Substitutions in a minibinder against a bacterial DUF4325 domain-containing protein

The target is a DUF4325 domain-containing protein from bacteria.

Target sequence: MRIELKKFGTTLVSRPAGKEAWLAFQPVLKGILQDEKIIVDFDGIVVLTPSWADEFLTPLENNFKGKVKLVNIYNPSVEATLSILDQPPHTHHASRSDNKLSILRTLKCTSQDCQ

Starting binder sequence: MDDDDDELDDLIDDLVIIVVARKGGFTKEEVDQILDAIKKQHDDYDAEDILKILDILIDAIED

Predicted complex (target, then binder):
Amino acid sequence: MRIELKKFGTTLVSRPAGKEAWLAFQPVLKGILQDEKIIVDFDGIVVLTPSWADEFLTPLENNFKGKVKLVNIYNPSVEATLSILDQPPHTHHASRSDNKLSILRTLKCTSQDCQ
Amino acid sequence: MDDDDDELDDLIDDLVIIVVARKGGFTKEEVDQILDAIKKQHDDYDAEDILKILDILIDAIED
């Protein structure tokens, strides 16, 4: 079975769009034999983000672990997304944690009296 | 620990793709397209807030 991700679009960013793509794909999954190999084709993708991929690729790999093969992984955003999905949320060093605290402080200071 | 951290984590992860695209030789049009899609997906954040977060991430990653 070959899944051409470009059929869902070339800019795969939105988590709701990823969730919709996964739901729309369910009738196709019912036709796949359990021992059937699945090929996910990234040809034609301009951008892929972790939010979209987490709603589509993560459950796909969970359902068909060891039977999912990824091809045409030439786009840097696709490579970066796959690397992020393969890591636990805390794989970043202190710099990500420090950035997170700085960002939260900035957002909470969007009102007129934040100094 | 907080529910806000989960939403921020998602935004940060998506914005890392912008930094990757800038270094990966994407055109300005491609970067703007990606950023525009990220802004649309994270509608809990104002565009100004997203740009502030991106600036912080660029500074932290390029340091």
């Amino acid at each position: 079975m070959r899944i051409e991700l470009k059929k869902f679009g070339t800019t795969l960013v939105s988590r709701p769009a990823g969730k919709e793509a996964w739901l729309a794909f369910q009738p196709v999954l019912k036709g796949i034999l359990q021992d059937e190999k699945i090929i996910v084709d990234f040809d034609g993708i301009v951008v892929l983000t972790p939010s979209w991929a987490d709603e589509f690729l993560t459950p796909l790999e969970n359902n068909f672990k060891g039977k999912v093969k990824l091809v045409n992984i030439y786009n840097p955003s696709v490579e970066a997304t796959l690397s992020i999905l393969d890591q636990p949320p805390h794989t970043h060093h202190a710099s990500r944690s420090d950035n997170k605290l700085s960002i939260l402080r900035t957002l909470k200071c969007t009102s007129q009296d934040c100094q | 620990m907080d529910d806000d951290d989960d939403e921020l984590d998602d935004l940060i992860d998506d914005l890392v793709i912008i930094v990757v695209a800038r270094k990966g030789g994407f055109t300005k049009e491609e970067v703007d397209q990606i950023l525009d899609a990220i802004k649309k997906q994270h509608d809990d954040y104002d565009a100004e807030d997203i740009l502030k977060i991106l600036d912080i991430l660029i500074d932290a990653i390029e340091d």

All structures and outcomes described here come from computational prediction, and none from experiment.

The first mutant is D5T/K52Q. Binder D5, in helix 1, rests against target K100, while K52, in helix 3, grazes target T106. Predicted binding is on a par with the starting design, which remains the baseline. T5 only brushes target L104, and Q52 settles against target L107, so one contact may simply replace another.

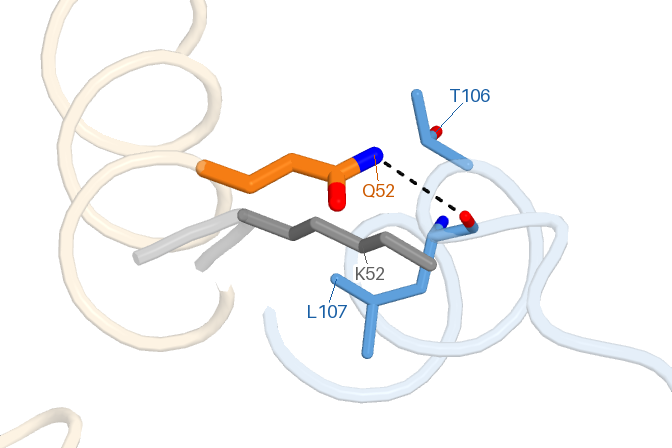
K52Q beside target T106 and L107, with the old side chain gray, the new one orange and target residues blue. Here and below, any dashes link polar atoms that lie close in one sampled model; a bond that most other predictions lack is treated as absent in the text.

In L8F/K52N, the first substitution replaces a helix 1 leucine lying against target K100, I103 and L104, and the second again removes the lysine near T106. The model says the interface is about as strong as before. Neither new residue keeps a steady contact, and binder D5 leaves target K100, but binder D13 forms a salt bridge to that lysine, perhaps compensating.

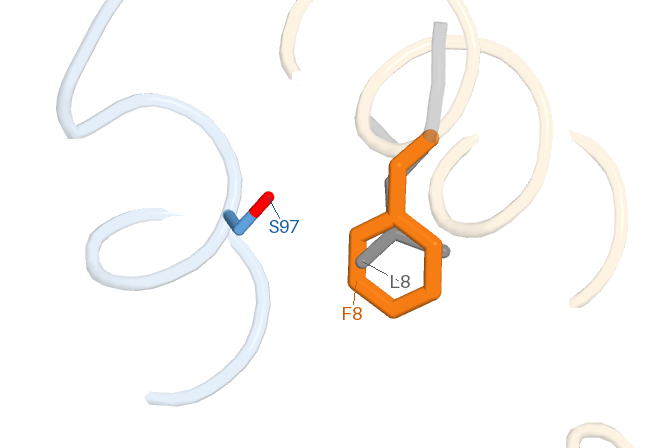
L8F near target S97, with the old binder laid onto the new pose.

I12V/F26D alters helix 1 residue I12, which contacts target K100 and I103, and loop residue F26, which contacts target P76. Predicted affinity, with the baseline as reference, is maintained. The shorter V12 only skims target R96 and I103, while D26 still reaches P76. Binder D13 and V20 lose contacts, but helix 2 gains some with target S77 and V47, possibly evening things out.

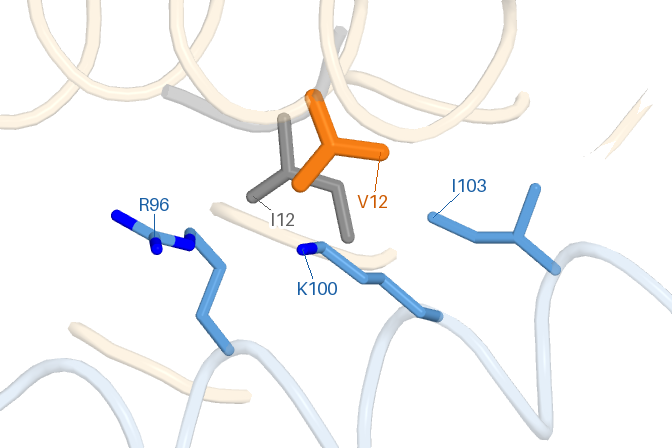
I12V with target R96, K100 and I103.

D5E lengthens the acidic side chain beside target K100. Introducing it leaves predicted affinity essentially unchanged. E5 forms a salt bridge with K100, but an exposed ion pair competes with water, which may be why it adds so little.

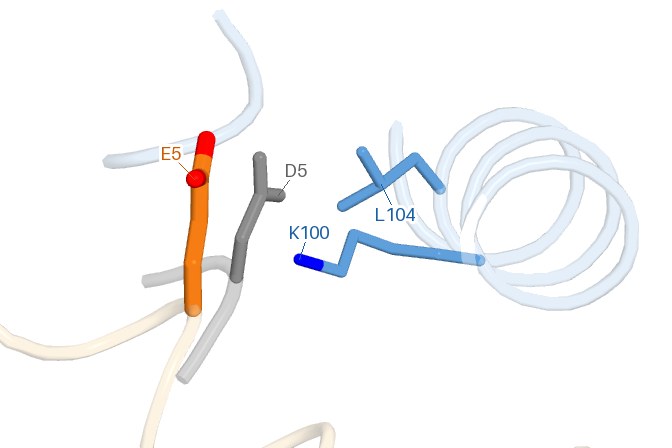
D5E with target K100 and L104.

Q41D replaces a helix 2 glutamine that lies against target V13 and S14. The predicted result is a gain over the baseline, and the substitution is carried forward. D41 gives up V13, keeps S14 and hydrogen-bonds to the backbone of target R15. A short carboxylate is a good acceptor for a backbone NH, which likely explains the benefit of this single change.

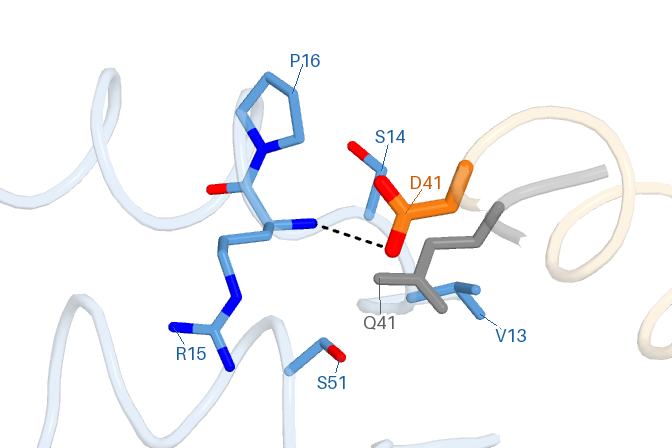
Q41D with target V13, S14, R15, P16 and S51.

K52R/A60K changes two helix 3 residues: K52, now hydrogen-bonded to target T110, and A60, which grazes target N99. According to the model, the interface holds its strength, so the baseline stays. R52 loses the hydrogen bond, and both new side chains touch the target only lightly. The bond to T110 therefore seems dispensable.

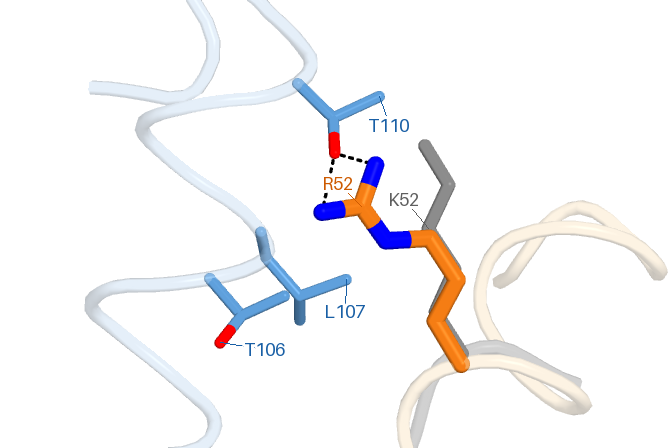
K52R with target T106, L107 and T110.

G24N/D63Q replaces a helix 1 glycine that just reaches target P76 and the terminal aspartate, which has no steady contact. Predicted affinity increases, and both substitutions join the baseline. N24 lies against P76, whereas Q63 stays clear of the target. Covering the proline ring is a plausible reason, although the two changes are not tested separately.

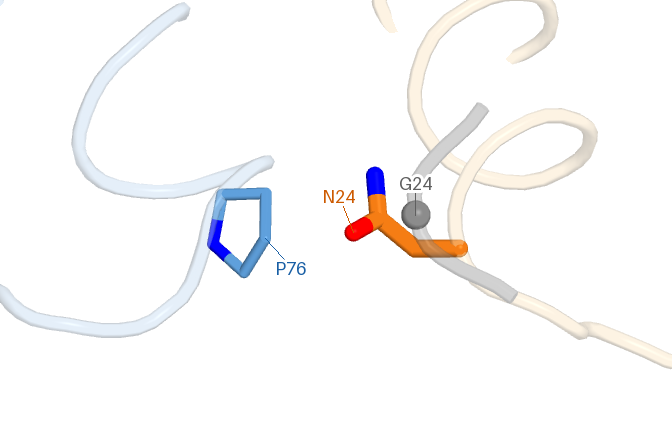
G24N with target P76.

In E30L/I34V/D43G, only I34 of helix 2 starts with a steady contact, to target V47; E30 is in the same helix and D43 in the following loop. Introducing the three raises predicted affinity, and all are kept. L30 covers target V46 and V47, V34 meets V13 and V47, and binder F26 moves onto V47 and P76. G43 makes no contact. Together they appear to build a hydrophobic cluster over the target's valines, which suit leucine better than glutamate.

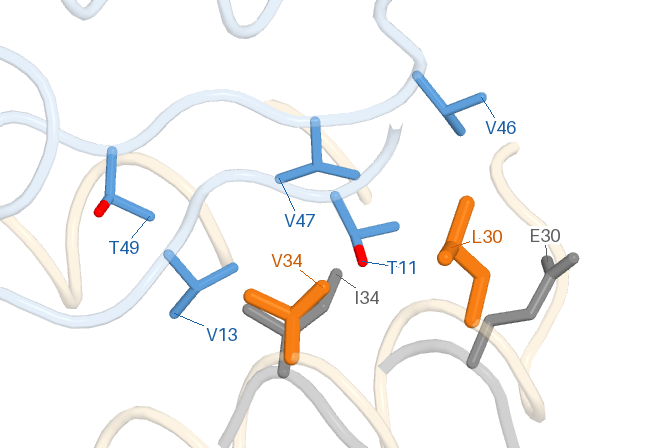
I34V and E30L with target T11, V13, V46, V47 and T49.

V16T/T27S/A37I changes helix 1 residue V16, against target I84, loop residue T27, away from the target, and helix 2 residue A37, against target V13. Predicted binding comes out level with the baseline, which is retained. T16 keeps I84, and I37 extends to target S14 as well as V13, but the added contact brings no clear benefit in this combination.

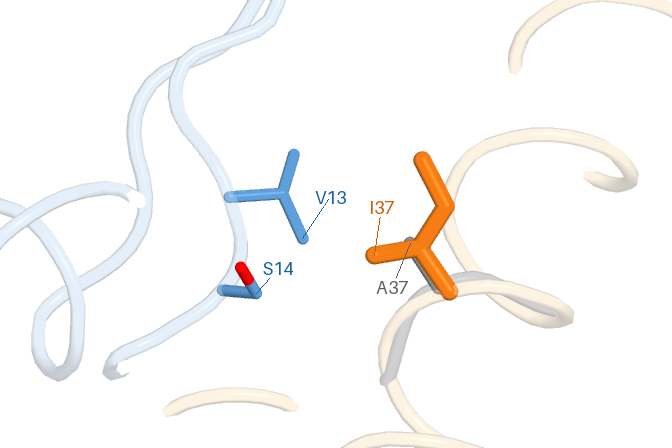
A37I with target V13 and S14.

V16T/A37I/I61A repeats the substitutions facing target I84 and V13, this time shortening I61, a helix 3 residue with no steady target contact. The model says the interface strengthens, and this becomes the baseline. T16 and I37 make the same contacts as in the previous mutant, and A61 makes none. The difference appears to lie in having I61A rather than T27S, though the contacts do not explain it.

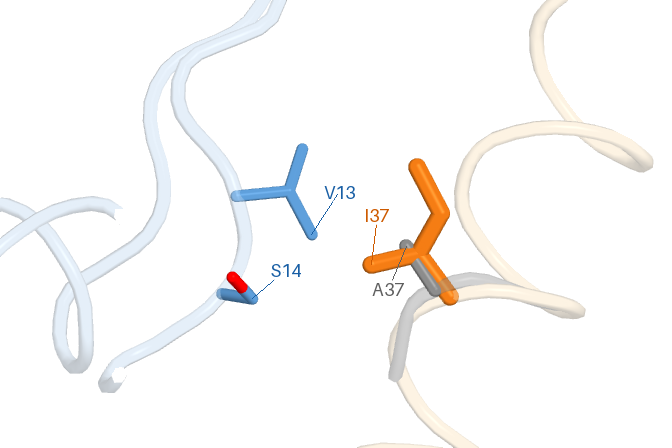
A37I beside target V13 and S14.

A21M/D32R/D55A alters one residue in each helix, none in steady contact with the target. Predicted affinity stays near that of the baseline, and the mutant is set aside. M21 reaches target V47 while binder L30 loses V46, suggesting that contact is redistributed around an already covered patch.

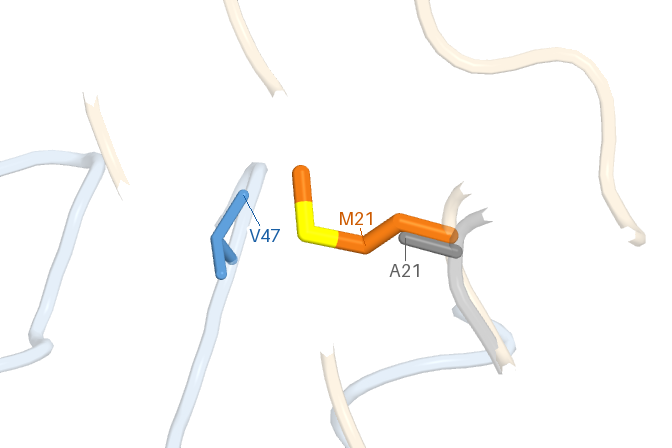
A21M with target V47.

D41F/H42D/D49A replaces D41, bonded to the target R15 backbone, loop residue H42, which grazes target S51, and helix 3 residue D49, against target L107. Introducing these sharply lowers predicted affinity, and the model cannot place the binder reliably. Phenylalanine's side chain cannot accept the backbone hydrogen bond, making D41F a likely contributor, though the other two may share responsibility.

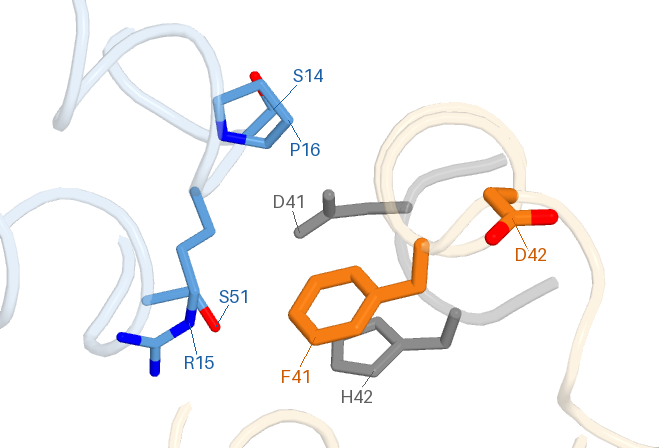
D41F and H42D with target S14, R15, P16 and S51, the mutant laid onto the earlier pose.

F26Y/I37L/I56P changes F26, against target V47 and P76, I37, against V13 and S14, and helix 3 residue I56, against S102, I103 and T106. The predicted result is a large loss relative to the baseline. Y26 gains hydrogen bonds to target N75 and the V46 backbone, but L37 loses S14, P56 merely brushes target L101, and the binder shifts. Proline probably distorts helix 3, and the new hydrogen bonds do not make up for the combined losses.

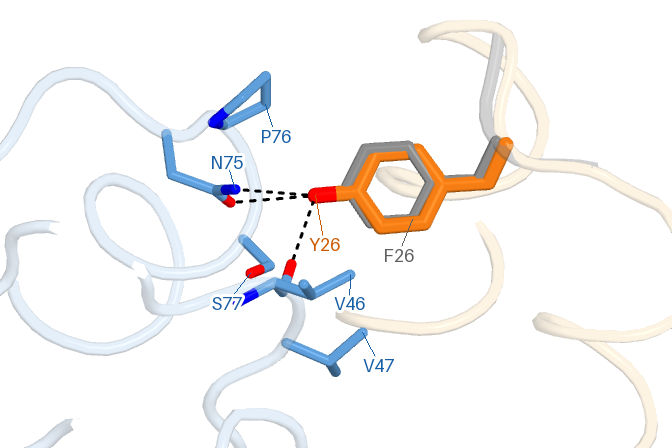
F26Y with target V46, V47, N75, P76 and S77, the old binder laid onto the new pose.

I12T/D14R/I37V replaces I12, against target K100 and I103, helix 1 residue D14, which hydrogen-bonds to both side chain and backbone of target S51, and I37, against V13 and S14. The model says the interface weakens greatly, leaving no dependable binding arrangement. A long, positive arginine is unlikely to reproduce aspartate's paired bonds, although trimming two isoleucines could also matter.

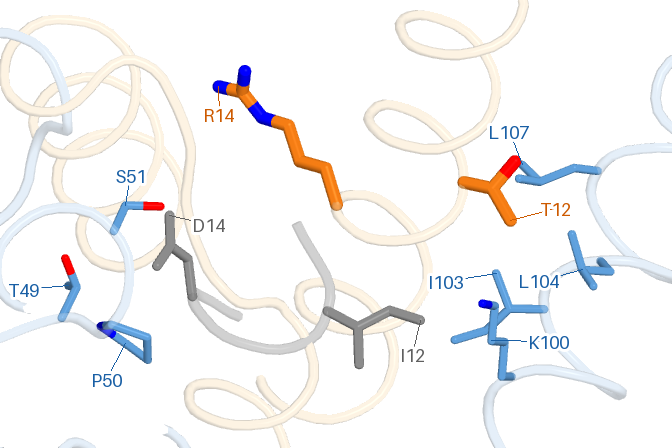
I12T and D14R with target T49, P50, S51, K100 and I103, the mutant laid onto the earlier pose.

D9Q/A60L removes a salt bridge from helix 1 to target K100 and enlarges the alanine near target N99. Predicted affinity is maintained, and the baseline stands. The binder shifts, with Q9 skimming target N99 and K100 and L60 meeting L104. Once again, pairing with K100 appears optional.

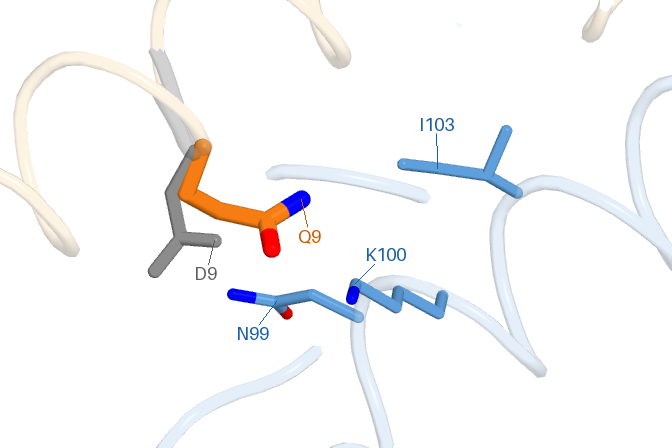
D9Q with target N99, K100 and I103, the old binder laid onto the new pose.

D13A/Y45F/A60L changes helix 1 residue D13, which contacts target P50 and I84 and pairs with R96, loop residue Y45, which grazes target L107, and A60 near N99. Introducing them increases predicted affinity, and all three are adopted. A13 keeps P50, F45 has no steady contact, and L60 brushes L107. The binder shifts, bringing its T16 against target T106 and L107 and its I17 against S77. Removing a charge beside nonpolar residues may let helix 1 seat better, but no substitution is isolated.

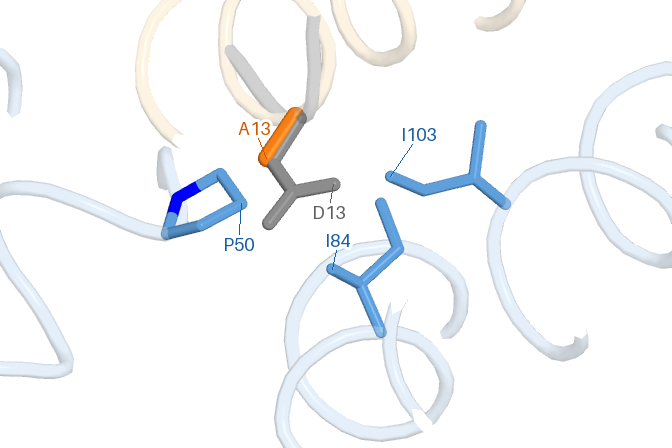
D13A with target P50, I84 and I103, the old binder laid onto the new pose.

D9P/D14S/I37V alters D9, now only lightly touching target K100, D14, bonded to target S51, and I37, against V13 and S14. Predicted binding falls far below the baseline, and the binder's position becomes uncertain. Serine may be too short to preserve both S51 bonds, and proline may disrupt helix 1.

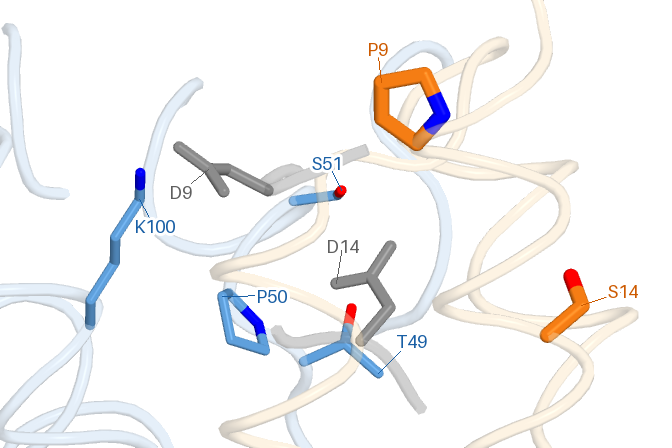
D14S and D9P with target T49, P50, S51 and K100, the mutant laid onto the earlier pose.

D14Y/L30Y/Q33H replaces the partner of target S51, the leucine over target V46 and V47, and a helix 2 glutamine now without steady contact. The model says the interface is much weaker and offers no trustworthy complex. Bulky tyrosines may crowd both sites. Every replacement of binder D14 accompanies a steep predicted loss, which suggests it is an anchor, though it is never changed alone.

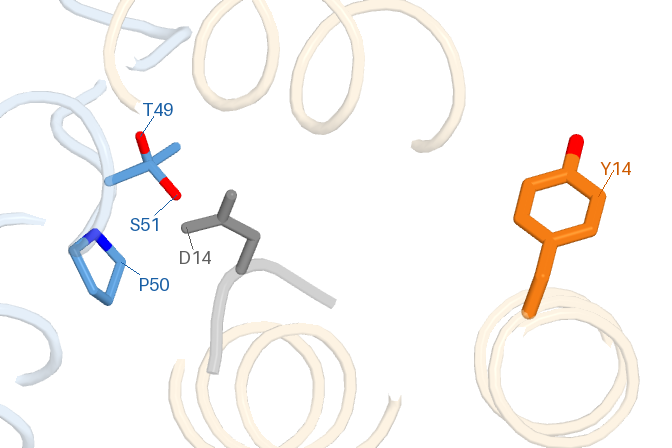
D14Y with target T49, P50 and S51, the mutant laid onto the earlier pose.

A13M/I37G/L57R changes A13, against target P50, I37, against V13 and S14, and helix 3 residue L57, against target L107. Predicted affinity drops steeply, with no reliable placement of the binder. Methionine may crowd P50, glycine removes a side chain and tends to loosen helices, and arginine puts charge against a leucine. Any of these could contribute.

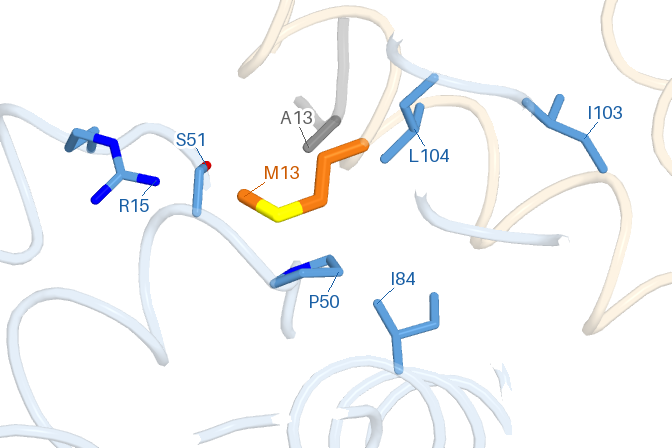
A13M with target R15, P50, S51, I84, I103 and L104.

The best design is the baseline reached with D13A/Y45F/A60L, which also carries Q41D, G24N/D63Q, E30L/I34V/D43G and V16T/A37I/I61A. It is predicted to bind far better than the starting design, with a confidently modelled interface.

Final binder sequence: MDDDDDELDDLIADLTIIVVARKNGFTKELVDQVLDIIKKDHGDFDAEDILKILDILIDLAEQ

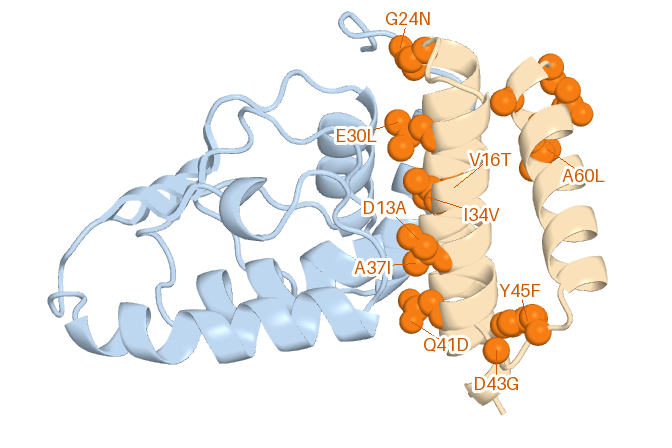
The final complex, with the target pale blue, the binder pale orange and side chains that differ from the start as orange spheres.

For this target, the predictions favor short acidic side chains at binder positions 14 and 41, hydrogen-bonding to target S51 and the R15 backbone, with binder D10 also pairing with R15. Q41D is the only gain traced to a single substitution. Around these, they favor nonpolar coverage: binder F26, L30, V34 and I37 over target V13, V46 and V47, and binder I17 and V20, joined by N24, along target P50, P76 and A80. The favored design also has a small residue at position 13, and sets its I12, T16, V19, L57 and A61 against the target surface formed by I84, I103 and L107.

Salt bridges to target K100 make little predicted difference. The changes to avoid, all inferred from combined substitutions, are replacing binder D14 or D41, putting proline in a helix, and stripping or charging the hydrophobic contacts at positions 37 and 57.